# Side-chain swaps in a nanobody modelled against EIIBCA-Bgl

The starting design is a nanobody (VHH) that sits against EIIBCA-Bgl from Bacillota, using all three CDR loops and part of its framework.

Target sequence: MNKVDLNEDNKVVEIASPLKGEVLPLNEVKDEAFASGILGNGIAINPKEGVLVSPVNGVVNALLPTLHAIGITTQEGVELLIHIGMDTVKLKGEGFKAFVKQGDEIKIGQKLIEFNIDLLKSKGYCLDVPIVITNMMNYTEVVCTKETNINIGENLLSIK

Starting design: QVQLVESGGGVVQPGRSLRLSCAASGFTFDDFMSGWYRQAPGKQRELVASIASFSTTDNYADSVKGRFTISRDNSKNTMYLQMNSLKPEDTAVYYCAKYFLEDTVGDSLYWGQGTQVTVSS

This is the structural model for those sequences.
């Protein structure tokens, strides 16, 4: 039986890098919830700079009071979670500054969160930032960059 | 202190329905993501259906779309999985899970103990 493939399922959604840093596979992150893929597929970045920008055009759907994680829905409907560091909820907002709030429309490249890398390192925190698609069941494939170093704005993920 | 307790599993014939419940207690923060997962003998645990707190849509595995419906009753802190048109391939232990992003003290990820669903002719 042949199904027609001429619908919006053929669209590719491009996700730009929200950070400058070193790319690592999601399964190498030191947090079982991210590394196992239970929260979604994706990739992680170890940041060189403490500036997180929007990877897409979309809406801020969640910004935690502790500012260490942000949820974004792209204009195409992809749902992203970006989590800055491991266990950084325990900082209770120390070292983080938000430039947006929940409900804001955002554009690719727009500054979202600044975080103090030196402070977080001095307190012993791992800075790896998982970037995961939380509605992955709607898509068939995530193609990750093959680069080991990435700059803000470069292609990070292609989602089909 | 967070506890998730599944119920509603059992043995049924193909084509029948079951409704699973996941009662949650012991948390002081809203969950970020909740879902139903299943694990058949000799297979890896797989996502069946999920709800994220910031999402406007529920997510379903392709194998269950149109047959299963996830829902919740916040007044009872209970999440449900309505499973219709059951097939032998749906036989598995079903788990509920909740992930919390705001818990500064406890664990982020919690699982229930599981409830067995067996679909056999």
């Amino acid at each position: 039986m042949n199904k027609v493939d001429l619908n919006e399922d053929n669209k590719v959604v491009e996700i730009a890098s929200p950070l400058k840093g070193e790319v690592l596979p999601l399964n190498e992150v030191k947090d079982e919830a991210f590394a196992s893929g239970i929260l979604g597929n994706g990739i992680a970045i170890n940041p060189k700079e403490g500036v997180l920008v929007s990877p897409v055009n979309g809406v801020v759907n969640a910004l935690l009071p502790t500012l260490h994680a942000i949820g974004i829905t792209t204009q195409e409907g992809v749902e992203l979670l970006i989590h800055i560091g491991m266990d950084t909820v325990k900082l209770k907002g120390e070292g983080f500054k938000a430039f947006v709030k929940q409900g804001d429309e955002i554009k690719i490249g727009q500054k979202l969160i600044e975080f103090n890398i030196d402070l977080l390192k001095s307190k012993g925190y791992c800075l790896d930032v998982p970037i995961v698609i939380t509605n992955m069941m709607n898509y068939t494939e995530v193609v990750c960059t093959k680069e080991t170093n990435i700059n803000i704005g470069e292609n990070l993920l292609s989602i089909k | 202190q967070v506890q998730l307790v599944e119920s509603g599993g059992g043995v049924v014939q193909p084509g029948r329905s079951l409704r699973l419940s996941c009662a949650a207690s012991g948390f002081t923060f809203d969950d970020f993501m909740s879902g139903w997962y299943r694990q058949a003998p000799g297979k890896q645990r797989e996502l069946v259906a999920s709800i994220a707190s910031f999402s406007t849509t529920d997510n379903y595995a392709d194998s269950v779309k149109g047959r299963f419906t996830i829902s919740r009753d916040n007044s009872k802190n209970t999440m449900y999985l309505q499973m219709n048109s059951l097939k032998p391939e749906d036989t598995a232990v079903y788990y509920c899970a909740k992930y919390f992003l705001e818990d500064t003290v406890g664990d982020s990820l919690y699982w229930g103990q599981g409830t067995q669903v067996t679909v056999s002719s």

Numbering is sequential along each chain and follows no antibody scheme. All structures and outcomes here are computed predictions, and none is an experimental measurement.

CDR1 meets target Leu39, Leu81 and Thr134, while CDR2 lies over the surface around target Asn61, Glu79 and Met137. CDR3 stretches from target Ala33 to Val89 and Lys92. In the framework, binder Tyr37 and Trp111 rest on target Ile38, and binder Leu47 on target Met137.

## The patch around target Ala33 and Leu39

The first variant combines Y99H and L109W in CDR3. Both original residues touch target Ala33, and Tyr99 also reaches target Leu39. The swaps are predicted to leave the nanobody a much weaker binder. The variant cannot be placed reliably on the target, and neither swap can be blamed alone.

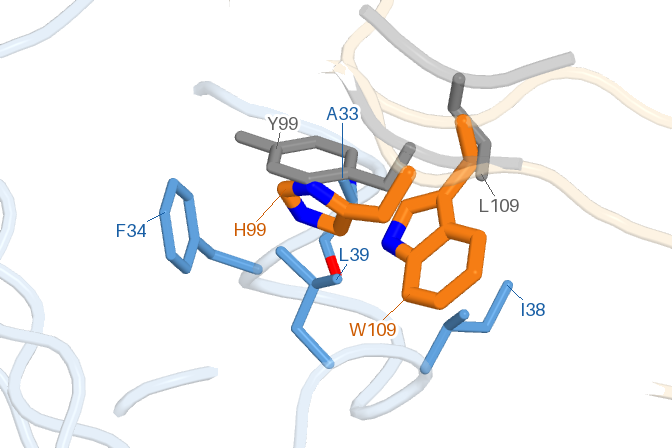
Y99H and L109W laid onto the earlier pose, with old side chains gray, new ones orange, and target Ala33, Phe34, Ile38 and Leu39 blue. Each close-up shows one of several predicted models, with close polar atoms joined by dashes; the text goes by what most predictions agree on, which may be fewer bonds.

M33D and Y99F alter CDR1 Met33, which lies against target Leu39 and Thr134, and Tyr99 on the adjoining patch. In the model, the pair renders the binder less sticky toward the target. No dependable pose emerges, but a carboxylate beside a leucine is a plausible liability.

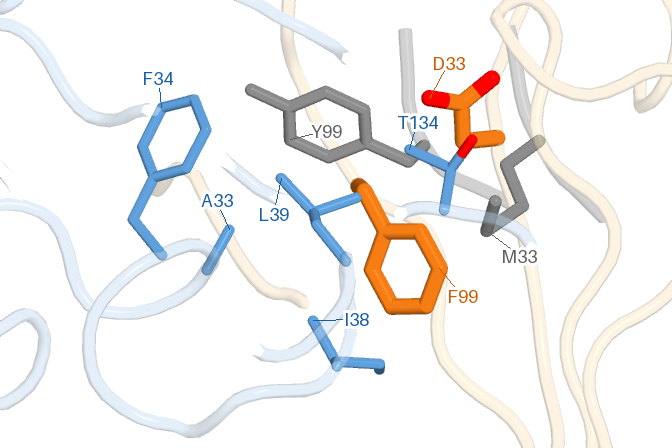
Y99F and M33D near target Ala33, Phe34, Ile38, Leu39 and Thr134.

Y99D alone replaces the ring over target Ala33 and Leu39 with a short acid. On this prediction, binding would be weaker. The variant's placement is uncertain, though this nonpolar patch probably suits a ring better than a charge. The starting design remains the best so far.

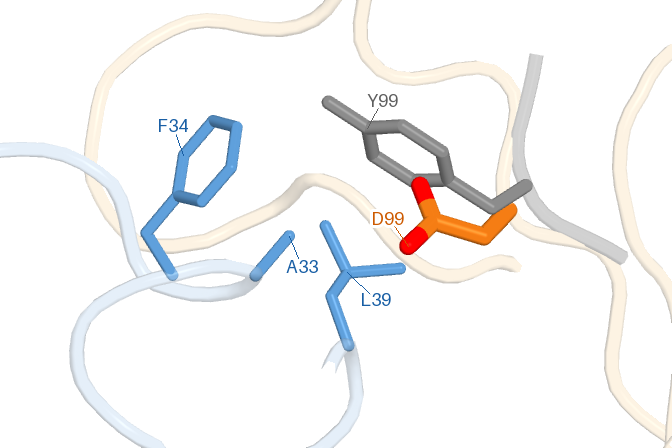
Y99D laid onto the earlier pose, beside target Ala33, Phe34 and Leu39.

## The edge at target Lys92

F32L changes a CDR1 ring that contacts target Leu81, and D103E lengthens a CDR3 acid that only grazes target Val89. Together they are predicted to give a stronger binder, which becomes the best design so far. Leu32 has no stable partner, but Glu103 reaches target Lys92, where the opposite charges may help. Binder Phe54 picks up target Leu81 and binder Tyr99 gains a hydrogen bond to target Asp31, while binder Leu101 leaves target Leu64. The credit cannot be divided between the swaps.

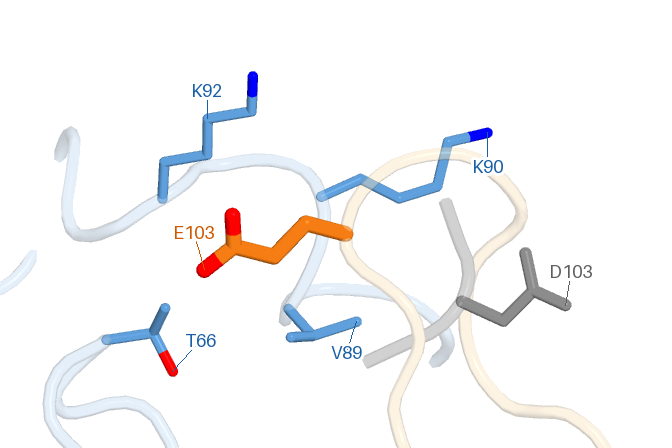
D103E with the old binder laid onto the new pose, near target Thr66, Val89, Lys90 and Lys92.

E103W puts an indole in place of the glutamate that meets target Lys92. The modelled binder becomes less sticky. Trp103 still touches that lysine and adds target Thr66, but binder Asp107 loses a hydrogen bond to the backbone of target Asp87. The extra contacts, including some from the framework, apparently fail to repay that bond and the lost charge.

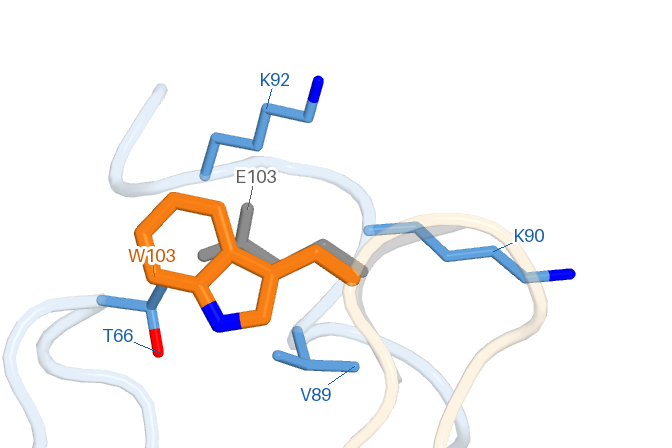
E103W beside target Thr66, Val89, Lys90 and Lys92.

## The target loops bearing Asp87 and Thr134

D58F and G106Y introduce rings at CDR2 Asp58, which skims target Met137, and CDR3 Gly106, which skims target Asp87, Val89 and Lys90. Binding is predicted to be far weaker, and no trustworthy pose is found. Light contact need not mean that there is room for a large side chain.

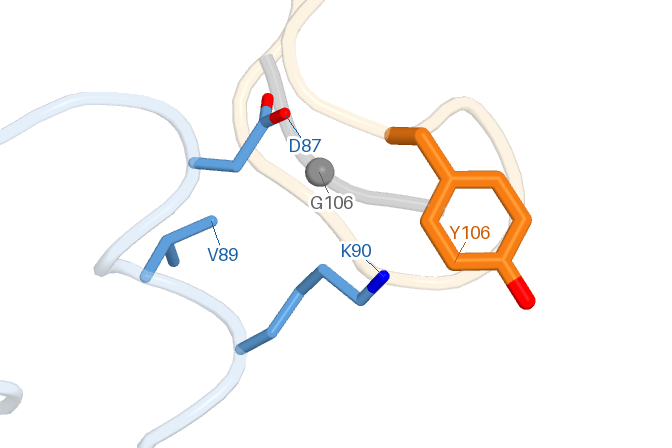
G106Y laid onto the earlier pose, near target Asp87, Val89 and Lys90.

The next variant carries N59F and D107K. Binder Asn59 hydrogen-bonds to the backbone of target Thr134, and binder Asp107 bonds to target Asp87 despite the like charges on that residue and target Asp31. The expected result is a much weaker binder, with no settled placement. Any relief of repulsion may be outweighed by disturbed hydrogen bonds at either site.

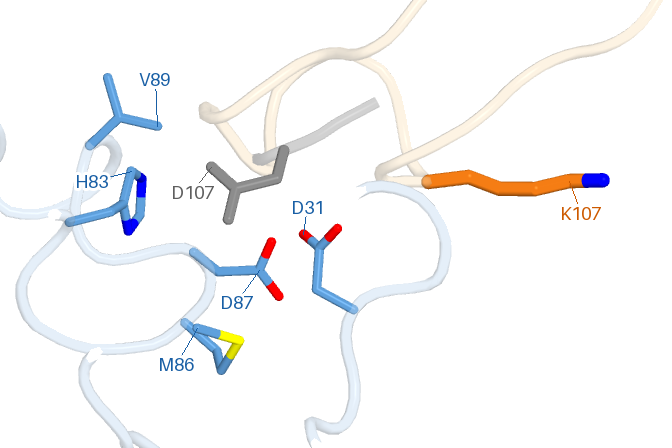
D107K laid onto the earlier pose, among target Asp31, His83, Met86, Asp87 and Val89.

L101P replaces the CDR3 leucine resting on target Val89. In the model, this makes the binder far less sticky. Its new contacts cannot be read with confidence, but proline removes a backbone NH and restricts the chain, which may distort the loop.

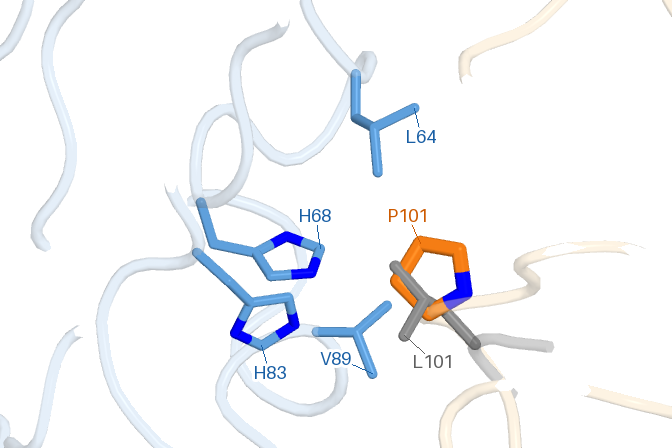
L101P near target Leu64, His68, His83 and Val89.

N59V and L109N change the asparagine bonded to target Thr134 and the CDR3 leucine lying against target Glu32 and Ala33. On this prediction, binding would be much weaker. The pose is unresolved, and the loss of a polar anchor, a nonpolar contact or both could be responsible.

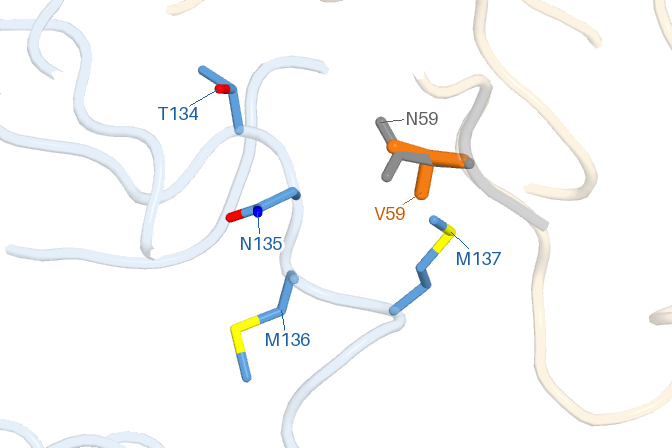
N59V laid onto the earlier pose, beside target Thr134, Asn135, Met136 and Met137.

## The CDR2 contacts around target Glu79 and the CDR3 flank

T56P alters a CDR2 threonine that hydrogen-bonds to target Glu79 through both backbone and side chain. The swap is predicted to leave a stronger binder and joins F32L and D103E in the best design so far. Pro56 nestles against target Asn61 and Glu79, and binder Thr57 takes over bonding to that glutamate. Binder Leu101 and Leu109 also gain contact with target Leu64 and Ile38, respectively. Proline may hold CDR2 in a shape that fits this surface.

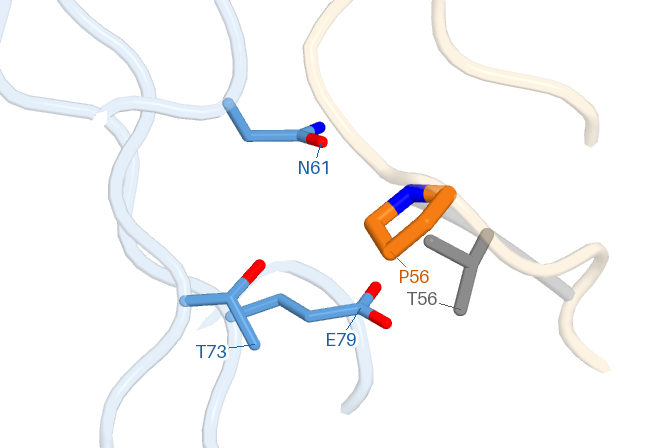
T56P beside target Asn61, Thr73 and Glu79.

N59D and E103R add a charge at Asn59, next to target Thr134 and Asn135, and reverse the one facing target Lys92. The computed binder is less sticky, and its pose shifts. Asp59 bonds to the backbone of target Met137 and Asn138, Arg103 only brushes target Val89, and binder Pro56 loses its contacts. Repulsion between arginine and the target lysine may contribute.

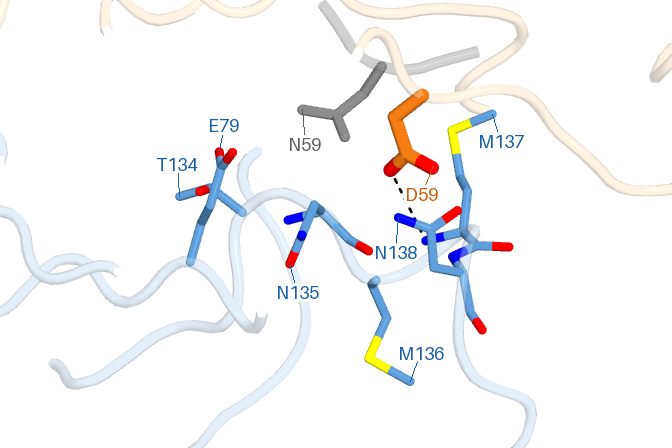
N59D near target Glu79, Thr134, Asn135, Met137 and Asn138.

L32V shortens the CDR1 leucine, which now touches target Leu64, while D107T removes the acid bonded to target Asp87. Predicted binding is far weaker. Val32 holds no steady contact, Thr107 merely grazes target Asp31, His83 and Asp87, and binder Leu101 loses target Val89. The hydrogen bonds of binder Asp107 may be worth more than its repulsion costs, although that swap is not isolated.

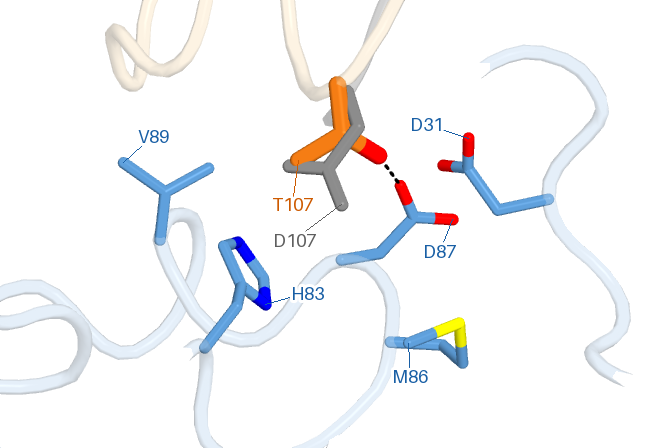
D107T among target Asp31, His83, Met86, Asp87 and Val89.

P56R places a long, positive side chain where proline meets target Asn61 and Glu79. This is expected to leave a weaker binder. Arg56 bonds to the glutamate only through its backbone, so the proline's fit seems to be given up without a salt bridge in return.

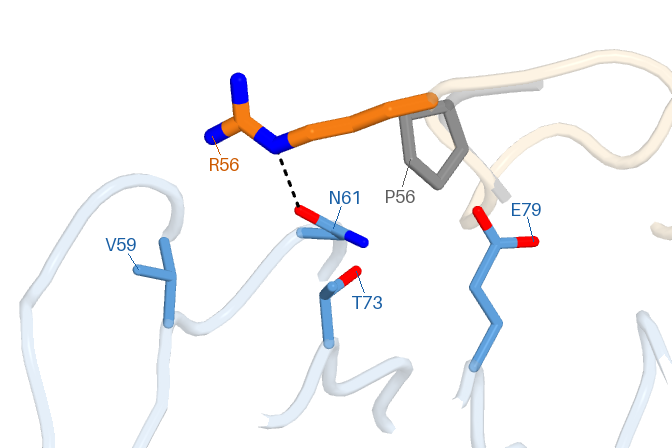
P56R near target Val59, Asn61, Thr73 and Glu79.

T57Y and Y99H come next. Binder Thr57 bonds to target Glu79, while binder Tyr99 bonds to target Asp31 and covers target Ala33, Phe34 and Leu39. In the model, the pair renders the binder much less sticky, with no reliable pose. Histidine may be too small and polar for this patch, and tyrosine may disrupt the CDR2 bond.

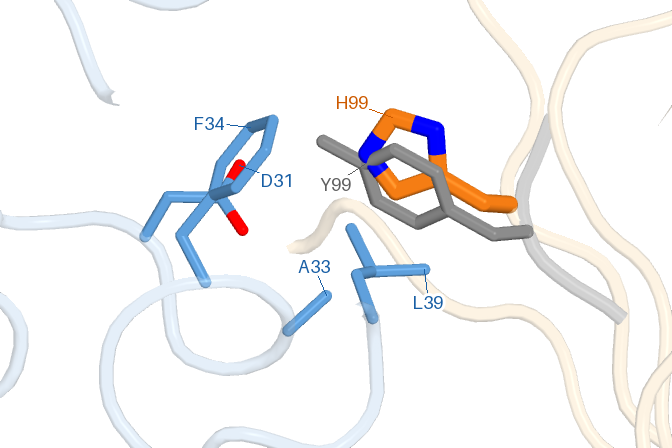
Y99H beside target Asp31, Ala33, Phe34 and Leu39.

G106N adds a side chain to the glycine lying lightly against target Asp87, Val89 and Lys90. On this prediction, binding would be far weaker. Asn106 finds no lasting partner, and binder Pro56, Asn59 and Leu101 all lose interactions. Such scattered losses suggest that glycine permits a loop shape or close approach on which the wider interface depends.

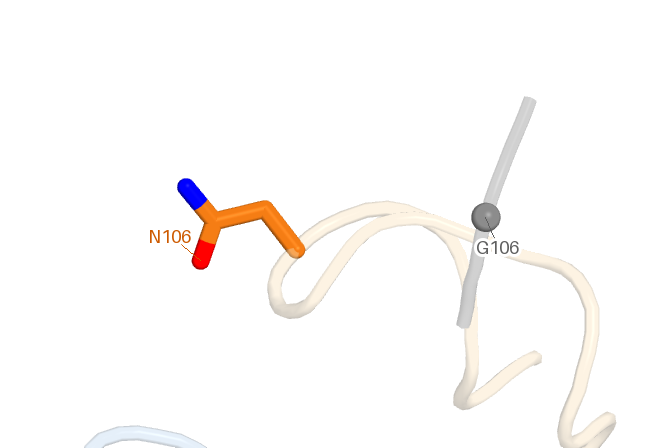
G106N with the old binder laid onto the new pose and no target residue near enough to draw.

D58T changes a CDR2 aspartate that has no consistent contact with the target. The predicted result is a weaker binder, so the best design so far still carries only F32L, T56P and D103E. Thr58 just brushes target Met137, and the contacts do not explain the decline.

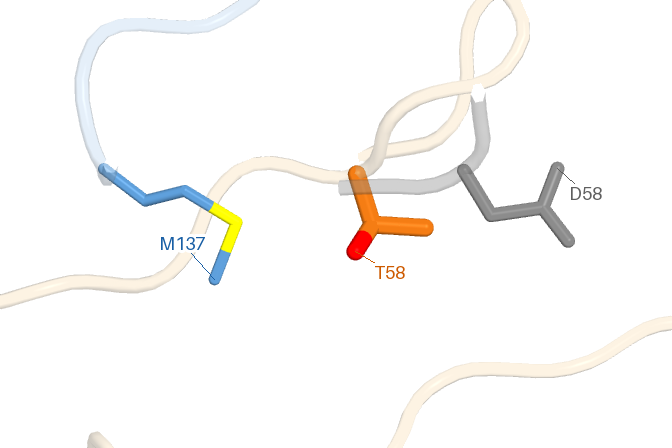
D58T beside target Met137.

## The target strands bearing His68, His83 and Asn61

Y99F removes the hydroxyl bonded to target Asp31, and L101D puts an acid in place of the leucine touching target Leu64 and Val89. The modelled binder becomes stickier, and both swaps are carried forward. Phe99 still covers target Ala33, Phe34 and Leu39, while Asp101 keeps target Val89 and hydrogen-bonds to target His68 and His83. Histidines are good partners for a carboxylate, so these bonds are a plausible source of the gain, though neither swap is tested alone. The result also hints that M33D was the liability when paired with Y99F earlier.

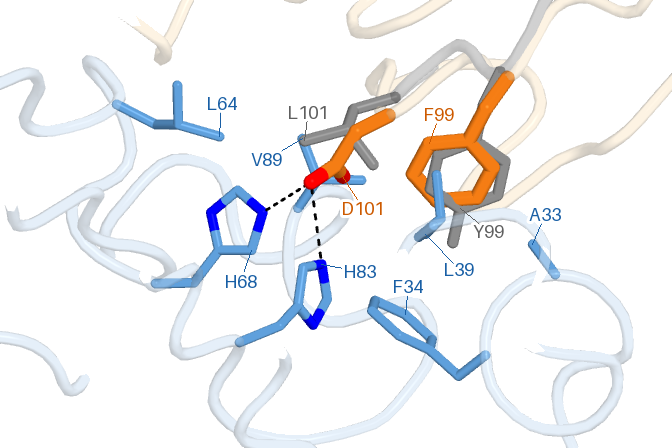
Y99F and L101D with target Ala33, Phe34, Leu39, Leu64, His68, His83 and Val89.

P56Y exchanges the proline against target Asn61 and Glu79 for an aromatic residue. Binding is predicted to weaken, so proline stays. Tyr56 keeps only target Asn61, and binder Asp101 loses touch with target Val89. As with arginine, a larger side chain appears unable to replace proline's compact, constrained shape.

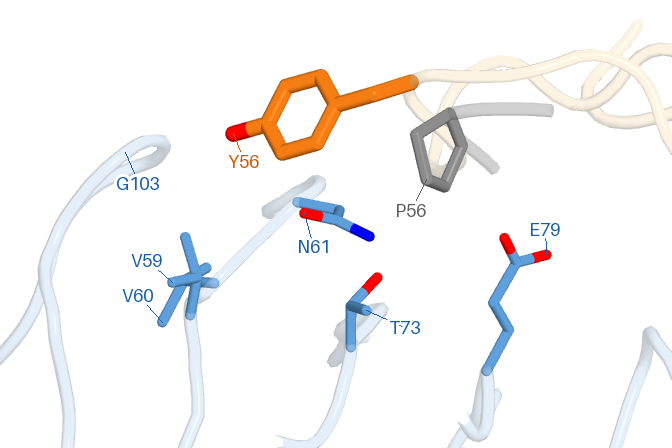
P56Y near target Val59, Val60, Asn61, Thr73, Glu79 and Gly103.

## The whole interface

The best design overall carries F32L, T56P, Y99F, L101D and D103E. It is predicted to bind far better than the starting design, with moderate confidence in the modelled interface.

Final design: QVQLVESGGGVVQPGRSLRLSCAASGFTFDDLMSGWYRQAPGKQRELVASIASFSPTDNYADSVKGRFTISRDNSKNTMYLQMNSLKPEDTAVYYCAKFFDEETVGDSLYWGQGTQVTVSS

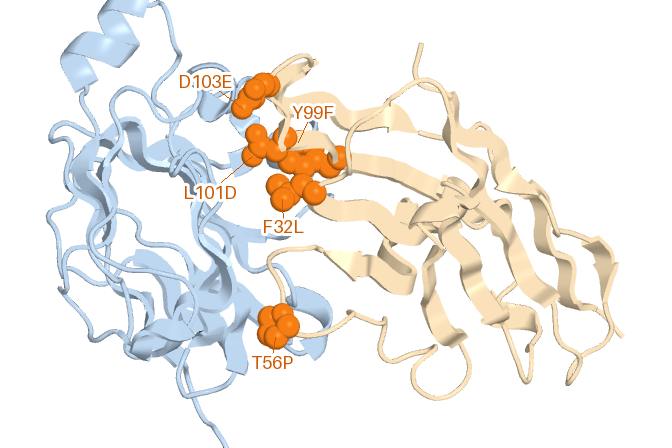
The final complex, with the target pale blue, the binder pale orange and side chains that differ from the start as orange spheres.

The predictions favor nonpolar cover for target Ala33, Phe34, Ile38 and Leu39, supplied by a phenylalanine or tyrosine ring at binder position 99 together with binder Met33, Tyr37, Leu109 and Trp111. In CDR3 they favor aspartate at 101 facing the target histidines, glutamate at 103 reaching target Lys92, glycine at 106, and aspartate at 107 bonded to target Asp87. In CDR2 they favor proline at 56, flanked by Ser55 and Thr57 bonding to target Glu79, with aspartate kept at 58 and asparagine at 59 bonding to the target backbone.

Single swaps argue against an acid at binder position 99, proline at 101, tryptophan at 103, asparagine at 106, threonine at 58 and large residues at 56. Paired swaps argue, less directly, against a charge at 33, histidine at 99, positive residues at 103 or 107, and replacing Asn59.